# Reading a Binding Site Swap by Swap: A Minibinder on an OB-Fold Protein

The target is an OB-fold nucleic acid binding domain-containing protein from Flavobacteriaceae. OB-folds are small beta-barrels, and many of them bind nucleic acids.

Target sequence: MPEKINDKTIFSLLEVTNIIKKTLEERYKSAFWIKAEMNKLNHCSQSGHCFPELVEKRDGKIIAQIKSTIWRDDYQNINRNFLQILKGPLKHGIKILFLAKIAFDPAFGLSLQIVDIDPQFTLEDLENEKRETIKQLQLEGIY

The site on the target mixes greasy and charged surface. The aromatic residues F51, W71 and F108 offer flat, nonpolar patches, with H49 and S47 nearby. Around them sit positive R72 and K21 and negative D73, D74 and D105.

The binder is an 84-residue minibinder that meets this site mostly with three beta strands, helped by its first helix.

Starting design sequence: MSEEEEREIAEKLLEKGFTEKMVEEFLRKLREYAKDPNISQVLVNPLARESGGRIEGIVFVKLLDKDGNILKEVIIDVEELLNQ

Structure prediction before any mutation:
């Protein structure tokens, strides 16, 4: 409960951070589809969980970033789908379309809990990049 | 690490759905880190979910010195500890 002193309402830091946590949990219960670049995968080989760092870049500069968690079993399912469609595992440096929930802790801050990644989006993005690179080399006449 | 700090950590894990056995194993592992005399405070962020009738648990841990500087950050998979 916040204090009242001389027309001021005073909150503790924990009270404020718990308000943020409850607001996010009540307002954003459902998972969201998000696109971002996976700047780092951070796969823990012992536990099997991943802790990716996600970014959005504009003109090569980071304009948004957030930490995330992928549970071991979700990572295994995601990798199975990536192997089937992309012929390789989930790796850093790719753009992903992912389904995630918002999480917040008073001492650890904001993060995303990734439950799925759509490998078709990544495939189409990589193929588009390949086509644009070939077109640019052709315009420059480089072999 | 004081008995009070351990009780507070245990309560936080139980509230998140960790079993008593998971809490005991986590605290045993945490005490290994607490042997370092430079560590004066431990912060934890437990995550748990049910999967196939089992409870899976991860704990994010920050180990702080007396001035509040982060000396180390670790992630402890409690299911992995139970299998040792």
């Amino acid at each position: 409960m916040p204090e009242k002193i001389n027309d001021k309402t005073i909150f503790s830091l924990l009270e404020v951070t718990n308000i943020i946590k409850k607001t996010l949990e009540e307002r954003y219960k459902s998972a969201f589809w998000i696109k971002a670049e996976m700047n780092k995968l951070n796969h823990c080989s012992q536990s099997g969980h991943c802790f990716p760092e996600l970014v959005e870049k504009r003109d090569g500069k980071i304009i948004a970033q957030i930490k995330s968690t992928i549970w071991r079993d979700d990572y295994q399912n995601i990798n199975r789908n990536f192997l089937q469609i992309l012929k390789g595992p989930l790796k850093h440096g790719i753009k992903i379309l992912f389904l995630a929930k918002i999480a917040f802790d008073p001492a650890f801050g904001l993060s995303l809990q990734i439950v799925d990644i759509d490998p078709q989006f990544t495939l189409e993005d990589l193929e588009n990049e390949k086509r644009e690179t070939i077109k640019q080399l052709q315009l420059e006449g480089i072999y | 690490m004081s008995e009070e700090e351990e009780r507070e950590i245990a309560e936080k894990l139980l509230e998140k759905g960790f079993t008593e056995k998971m809490v005991e194993e986590f605290l045993r592992k945490l005490r290994e880190y607490a042997k370092d005399p430079n560590i004066s405070q431990v912060l934890v962020n437990p995550l748990a979910r049910e999967s196939g009738g089992r409870i899976e648990g991860i704990v994010f841990v920050k180990l702080l010195d007396k001035d509040g500087n982060i000396l180390k950050e670790v992630i402890i998979d409690v299911e992995e500890l139970l299998n040792q």

Every structure here is computed, and so is every change in binding; nothing was measured. Each step tests its swaps on the working design, which is replaced only when predicted binding improves.

## K62D

Problem: K62 lies on the binder's strand 2. What happens when this long, positive side chain becomes a short, negative one?

Solution: Predicted binding is much weaker, so the working design keeps K62. Before the swap, K62 hydrogen-bonds to the backbone of the target's A107 and lies against F108. The model offers no reliable placement for D62. Probably the shorter side chain cannot replace both contacts.

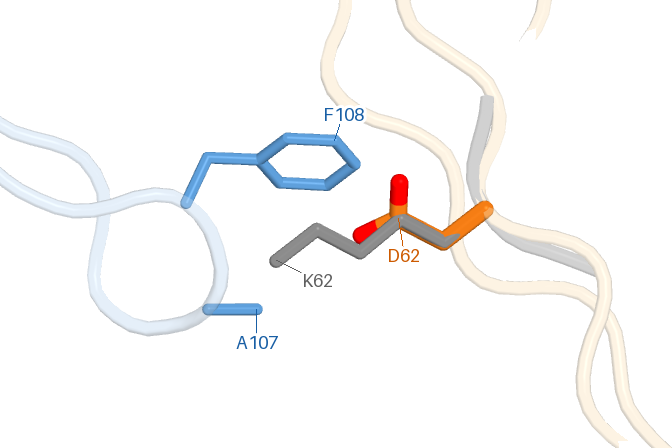
Close-up of K62D, laid onto the earlier design's pose, with target residues A107 and F108; old side chain gray, new one orange, target blue. In every panel, a dashed line is a polar contact in that particular model; some don't hold up in repeat predictions, and the text doesn't count them.

## L47F + D77G + E79D

Problem: L47 is on strand 1, while D77 and E79 are on strand 3. What do a larger ring at 47, no side chain at 77 and a shorter acid at 79 do together?

Solution: Weaker predicted binding is the result, and the working design stands. L47 rests on the target's W71, D77 contacts H49 and pairs with R72, and E79 also pairs with R72. None of the replacements is placed with confidence. Losing the acid at 77 may hurt, but the three effects cannot be separated.

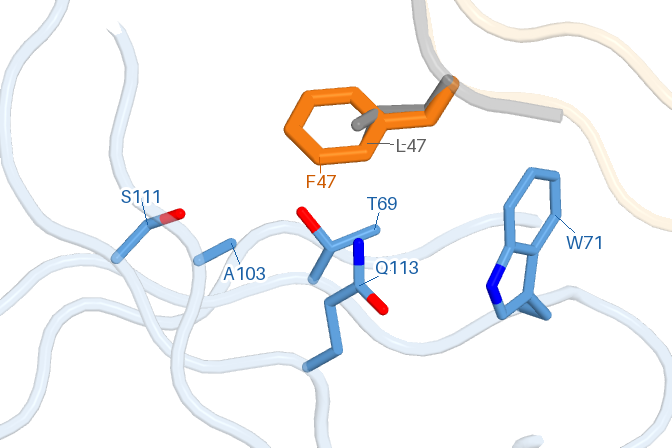
Close-up of L47F with target residues T69, W71, A103, S111 and Q113.

## R49I

Problem: R49 sits on strand 1. Can a nonpolar isoleucine do the work of this arginine?

Solution: It leaves predicted binding much weaker, so R49 stays. The arginine lies over the target's W71 and forms a salt bridge with D74. Isoleucine has no charge to offer D74, which likely accounts for much of the loss, though its own position is uncertain.

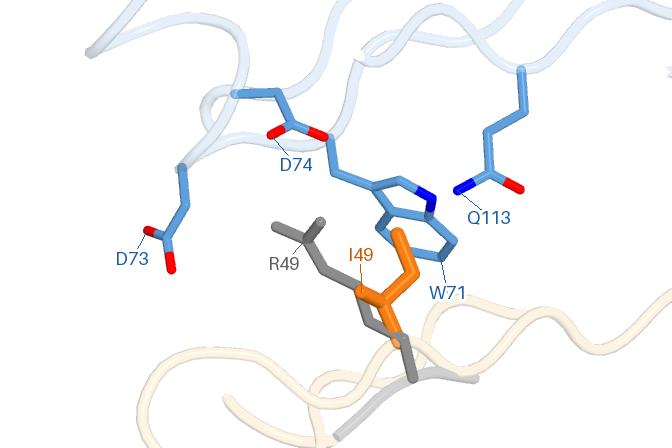
Close-up of R49I with target residues W71, D73, D74 and Q113.

## F60L + V61A + E80A

Problem: F60 and V61 are neighbors on strand 2, and E80 is on strand 3. What if all three are trimmed at once?

Solution: Predicted binding is weaker, and the working design is unchanged. F60 touches two target aromatics, F51 and F108. V61 makes only slight contact with F108, and E80 only slight contact with Q46 and S47. The new side chains have no dependable positions. Losing the aromatic ring at 60 is a plausible cause, but the bundle does not prove it.

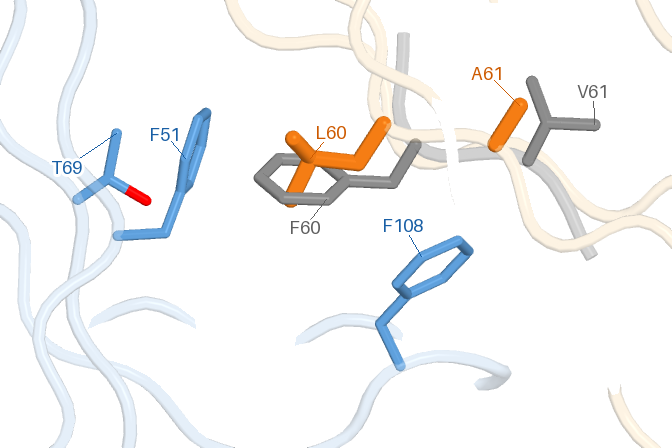
Close-up of F60L and V61A with target residues F51, T69 and F108.

## A48G

Problem: A48 is on strand 1. Does removing its single methyl group matter?

Solution: Yes: weaker predicted binding, and A48 is kept. Alanine only grazes the target's W71, so lost contact explains little. Glycine is also more flexible, which may suit a strand less well; the model does not place it clearly.

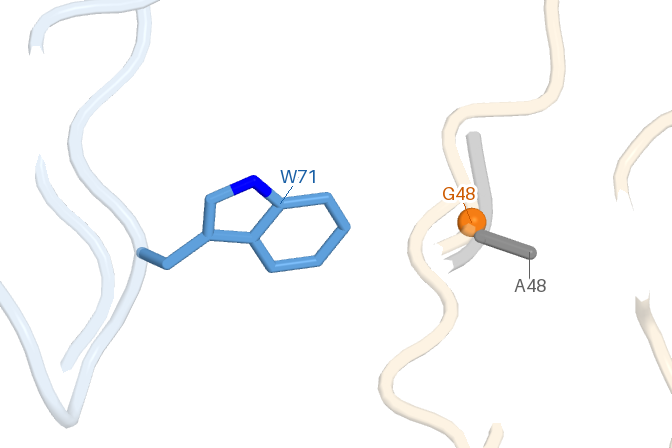
Close-up of A48G with target residue W71.

## E79Y

Problem: E79 is on strand 3. What follows when an acid gives way to a large aromatic residue?

Solution: Predicted binding is stronger, and Y79 enters the working design. The contacts do not readily explain why. E79's salt bridge with the target's R72 disappears, and Y79 settles on no steady partner. Elsewhere, S51 gains a hydrogen bond to D73 and R54 now lies against R72, despite their like charges. Yet K12 loses its salt bridge with D105, and D77 loses its polar contacts with H49 and R72.

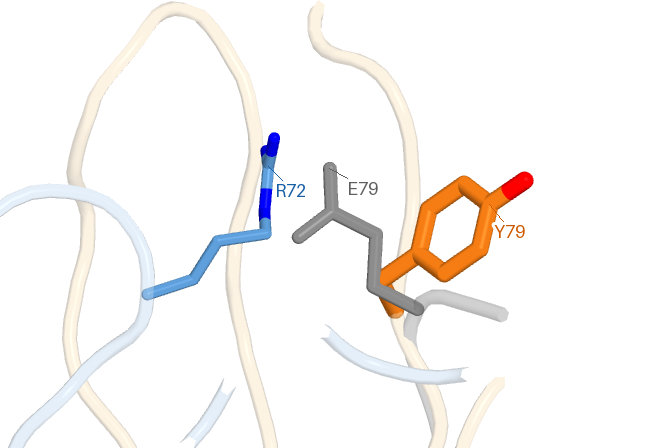
Close-up of E79Y with target residue R72.

## G52K

Problem: G52 is in the loop between strands 1 and 2. What does a long, positive side chain add there?

Solution: Almost nothing changes in predicted binding, so the working design keeps G52. Glycine has only slight contact with the target's D73, whereas K52 lies against it. Opposite charges should suit each other, but any benefit appears too small to register.

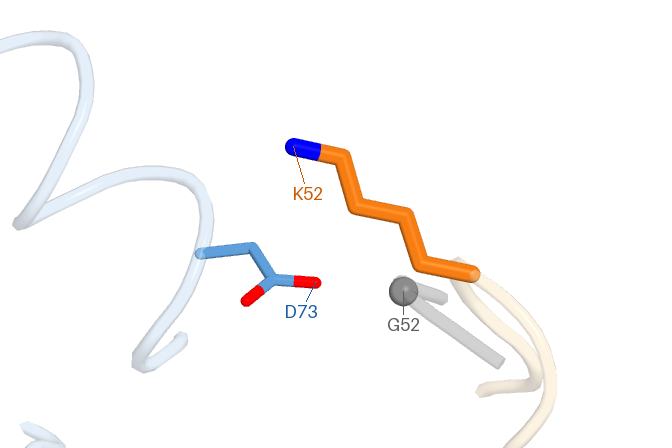
Close-up of G52K with target residue D73.

## I75L

Problem: I75 is on strand 3. Is leucine, with the same atoms in a different shape, an equal substitute?

Solution: Far from it: predicted binding is much weaker, and I75 remains. Both side chains pack against the target's F51. Around them, however, R54 comes away from R72, E56 from W71 and D77 from S47, while K12 regains its salt bridge with D105. The different branching may disturb the neighboring fit.

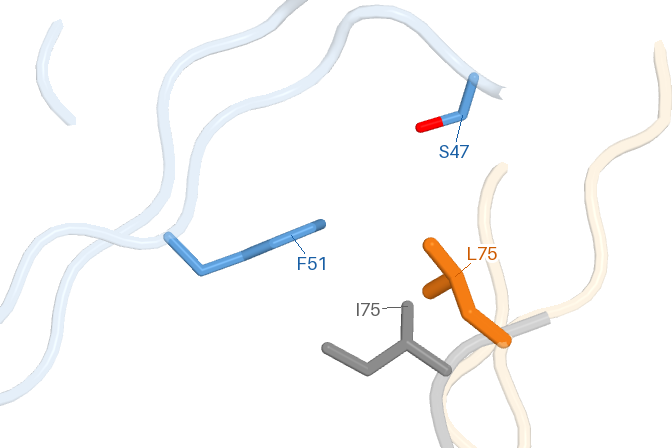
Close-up of I75L with target residues S47 and F51.

## L47F + F60E + V61Q

Problem: This step puts a ring at 47 on strand 1, and a charge at 60 and a polar amide at 61 on strand 2. How does the site respond?

Solution: With much weaker predicted binding, so the working design holds. L47 had rested on the target's W71, F60 on F51 and F108, and V61 lightly on F108. No new side chain is modelled reliably. A charged glutamate is a likely poor match for two aromatics, although the swaps were not tested separately.

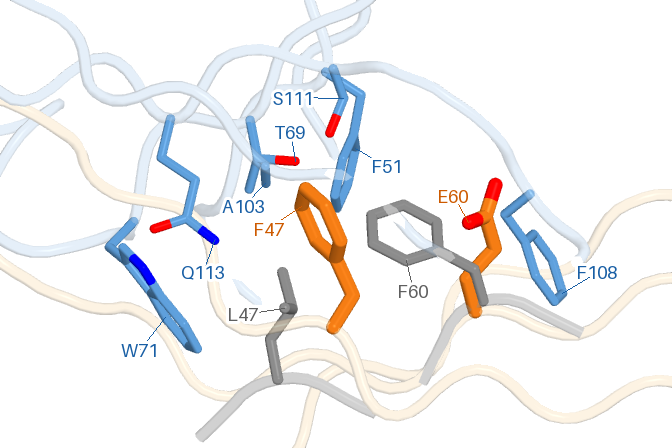
Close-up of L47F and F60E, laid onto the earlier design's pose, with target residues F51, T69, W71, A103, F108, S111 and Q113.

## I58V

Problem: I58 is on strand 2. What does it cost, or gain, to shorten it by one carbon?

Solution: Predicted binding is weaker, and I58 is retained. Both residues touch the same target trio, H49, F51 and W71. The contact list therefore shows no difference, but valine is smaller and probably fills the space less fully.

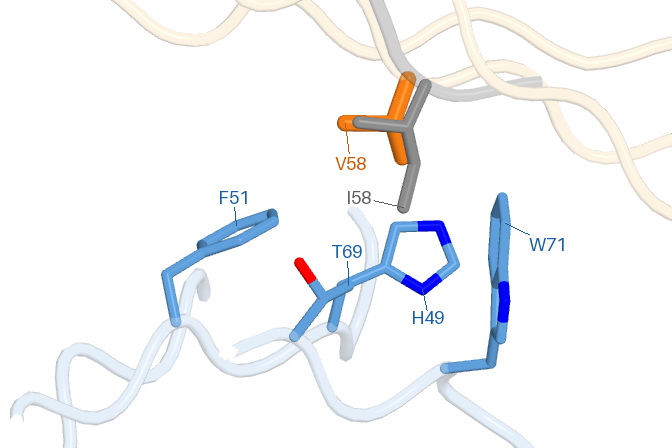
Close-up of I58V with target residues H49, F51, T69 and W71.

## E73Q

Problem: E73 is on strand 3. Does its negative charge matter if the size stays nearly the same?

Solution: The swap makes predicted binding weaker, so the working design keeps E73. Glutamate has a slight contact with the target's K67, while Q73 finds no lasting one. Removing a negative charge near a lysine may explain the loss.

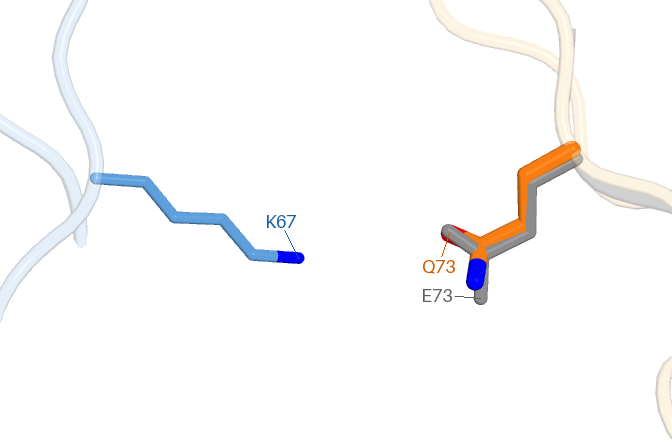
Close-up of E73Q with target residue K67.

## V61F

Problem: V61, on strand 2, now changes alone. What does a much bulkier aromatic side chain do?

Solution: Predicted binding becomes much weaker, and V61 stays. Valine only brushes the target's F108, and the model cannot settle where F61 goes. The extra bulk may simply not fit.

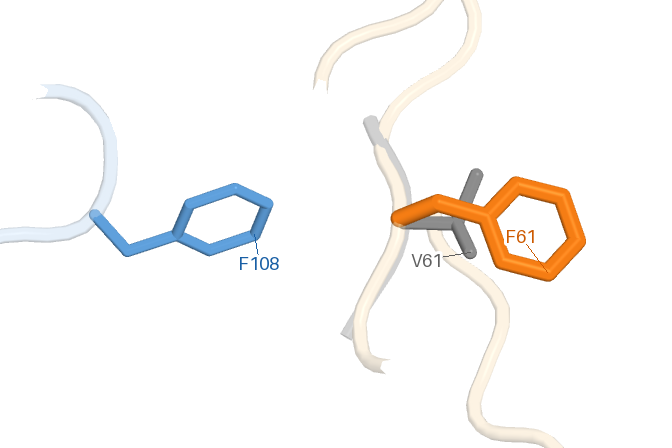
Close-up of V61F with target residue F108.

## D77Q

Problem: D77, on strand 3, also changes alone. What happens when a longer, neutral amide takes the place of the acid?

Solution: Predicted binding is stronger, and Q77 joins the working design. D77 had been touching only the target's S47. Q77 hydrogen-bonds to S47 and also packs against H49 and F51. Its greater length probably helps it reach them.

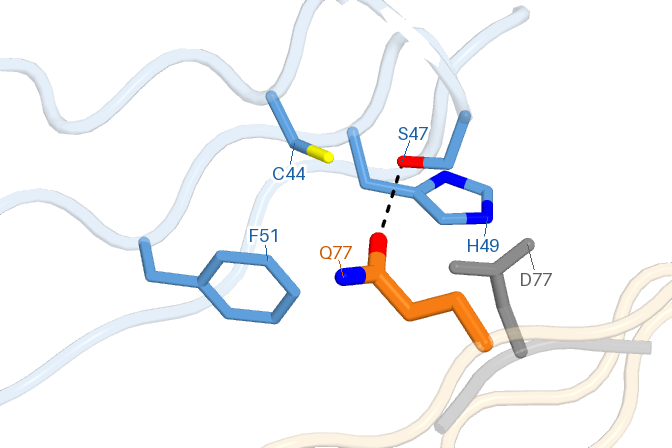
Close-up of D77Q with target residues C44, S47, H49 and F51.

## G52K on the current working design

Problem: The same loop swap is tried again, now alongside Y79 and Q77. Does the new setting alter its effect?

Solution: Predicted binding again stays about the same, and G52 remains. Glycine barely meets the target's R72; K52 lies against D73. As before, the added contact brings no visible benefit.

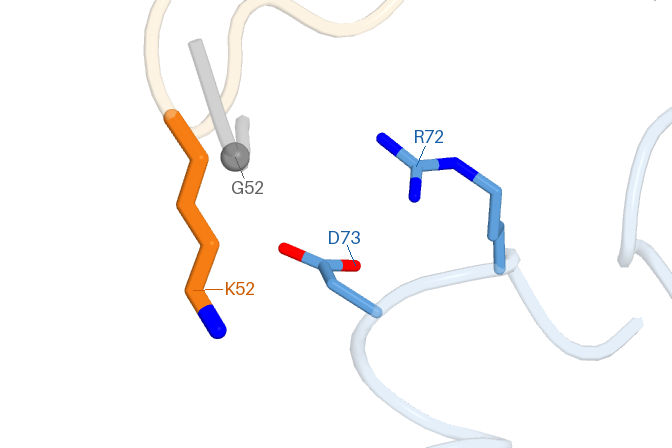
Close-up of G52K with target residues R72 and D73.

## L47E + G52K + E56D

Problem: Here strand 1 gains an acid at 47, the loop gains a lysine at 52, and strand 2 has its acid shortened at 56. What is the combined effect?

Solution: Stronger predicted binding, and all three swaps are carried forward. E47 still rests on the target's W71, and D56 keeps E56's contacts with H49 and W71 and its salt bridge with R72. K52 sits near like-charged R80. The clearest gain is elsewhere: R54 hydrogen-bonds to the backbone of S47. Credit belongs to the group, since no single swap is isolated here.

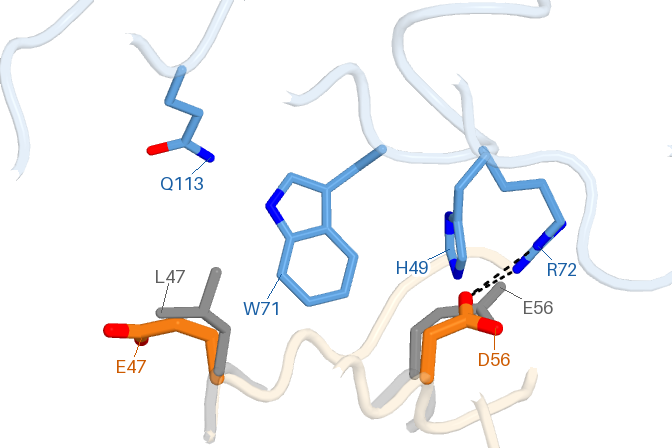
Close-up of E56D and L47E with target residues H49, W71, R72 and Q113.

## I58A

Problem: I58 on strand 2 is cut back further, to a single methyl group. How much does its bulk matter?

Solution: Predicted binding is much weaker, so the working design keeps I58. Of the target residues H49, F51 and W71, A58 touches only W71. D56 gains a hydrogen bond to H49 and Y79 reaches Q46 and S47, but R54 loses its contacts with S47 and R72. Lost nonpolar bulk is the likely reason.

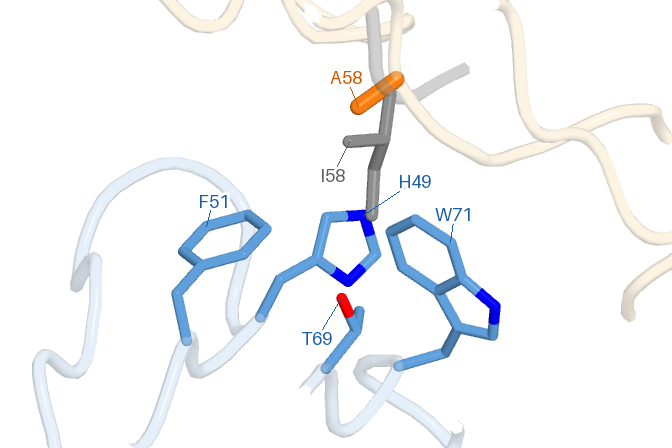
Close-up of I58A with target residues H49, F51, T69 and W71.

## The design that remains

The best design carries L47E, G52K, E56D, D77Q and E79Y. Its predicted binding is much stronger than the starting design's, and its interface is modelled with confidence. Whether it binds in reality is unknown.

Final sequence: MSEEEEREIAEKLLEKGFTEKMVEEFLRKLREYAKDPNISQVLVNPEARESKGRIDGIVFVKLLDKDGNILKEVIIQVYELLNQ

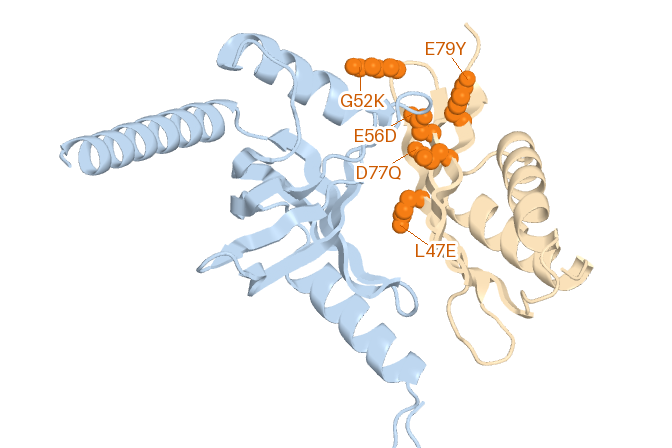
The whole final complex, with the target pale blue, the binder pale orange and the side chains that differ from the start as orange spheres.

## What this target wants from a binder

The predictions favor a nonpolar core with exact shapes. I58 should stay isoleucine, since each trim weakens predicted binding, and I75 should not become leucine. F60 suits the aromatics F51 and F108, though its replacements were tested only in groups. V61 should not become phenylalanine.

Around that core, keep long, positive side chains at 49, facing W71 and the acids D73 and D74, and at 62, facing A107 and F108. Keep A48, and keep the negative charge at 73.

At 77, a long, neutral, polar side chain is favored over aspartate. Tyrosine is favored over glutamate at 79, for reasons the contacts leave open. Glutamate at 47 and aspartate at 56 are supported only as part of a group, and lysine at 52 makes no clear difference alone.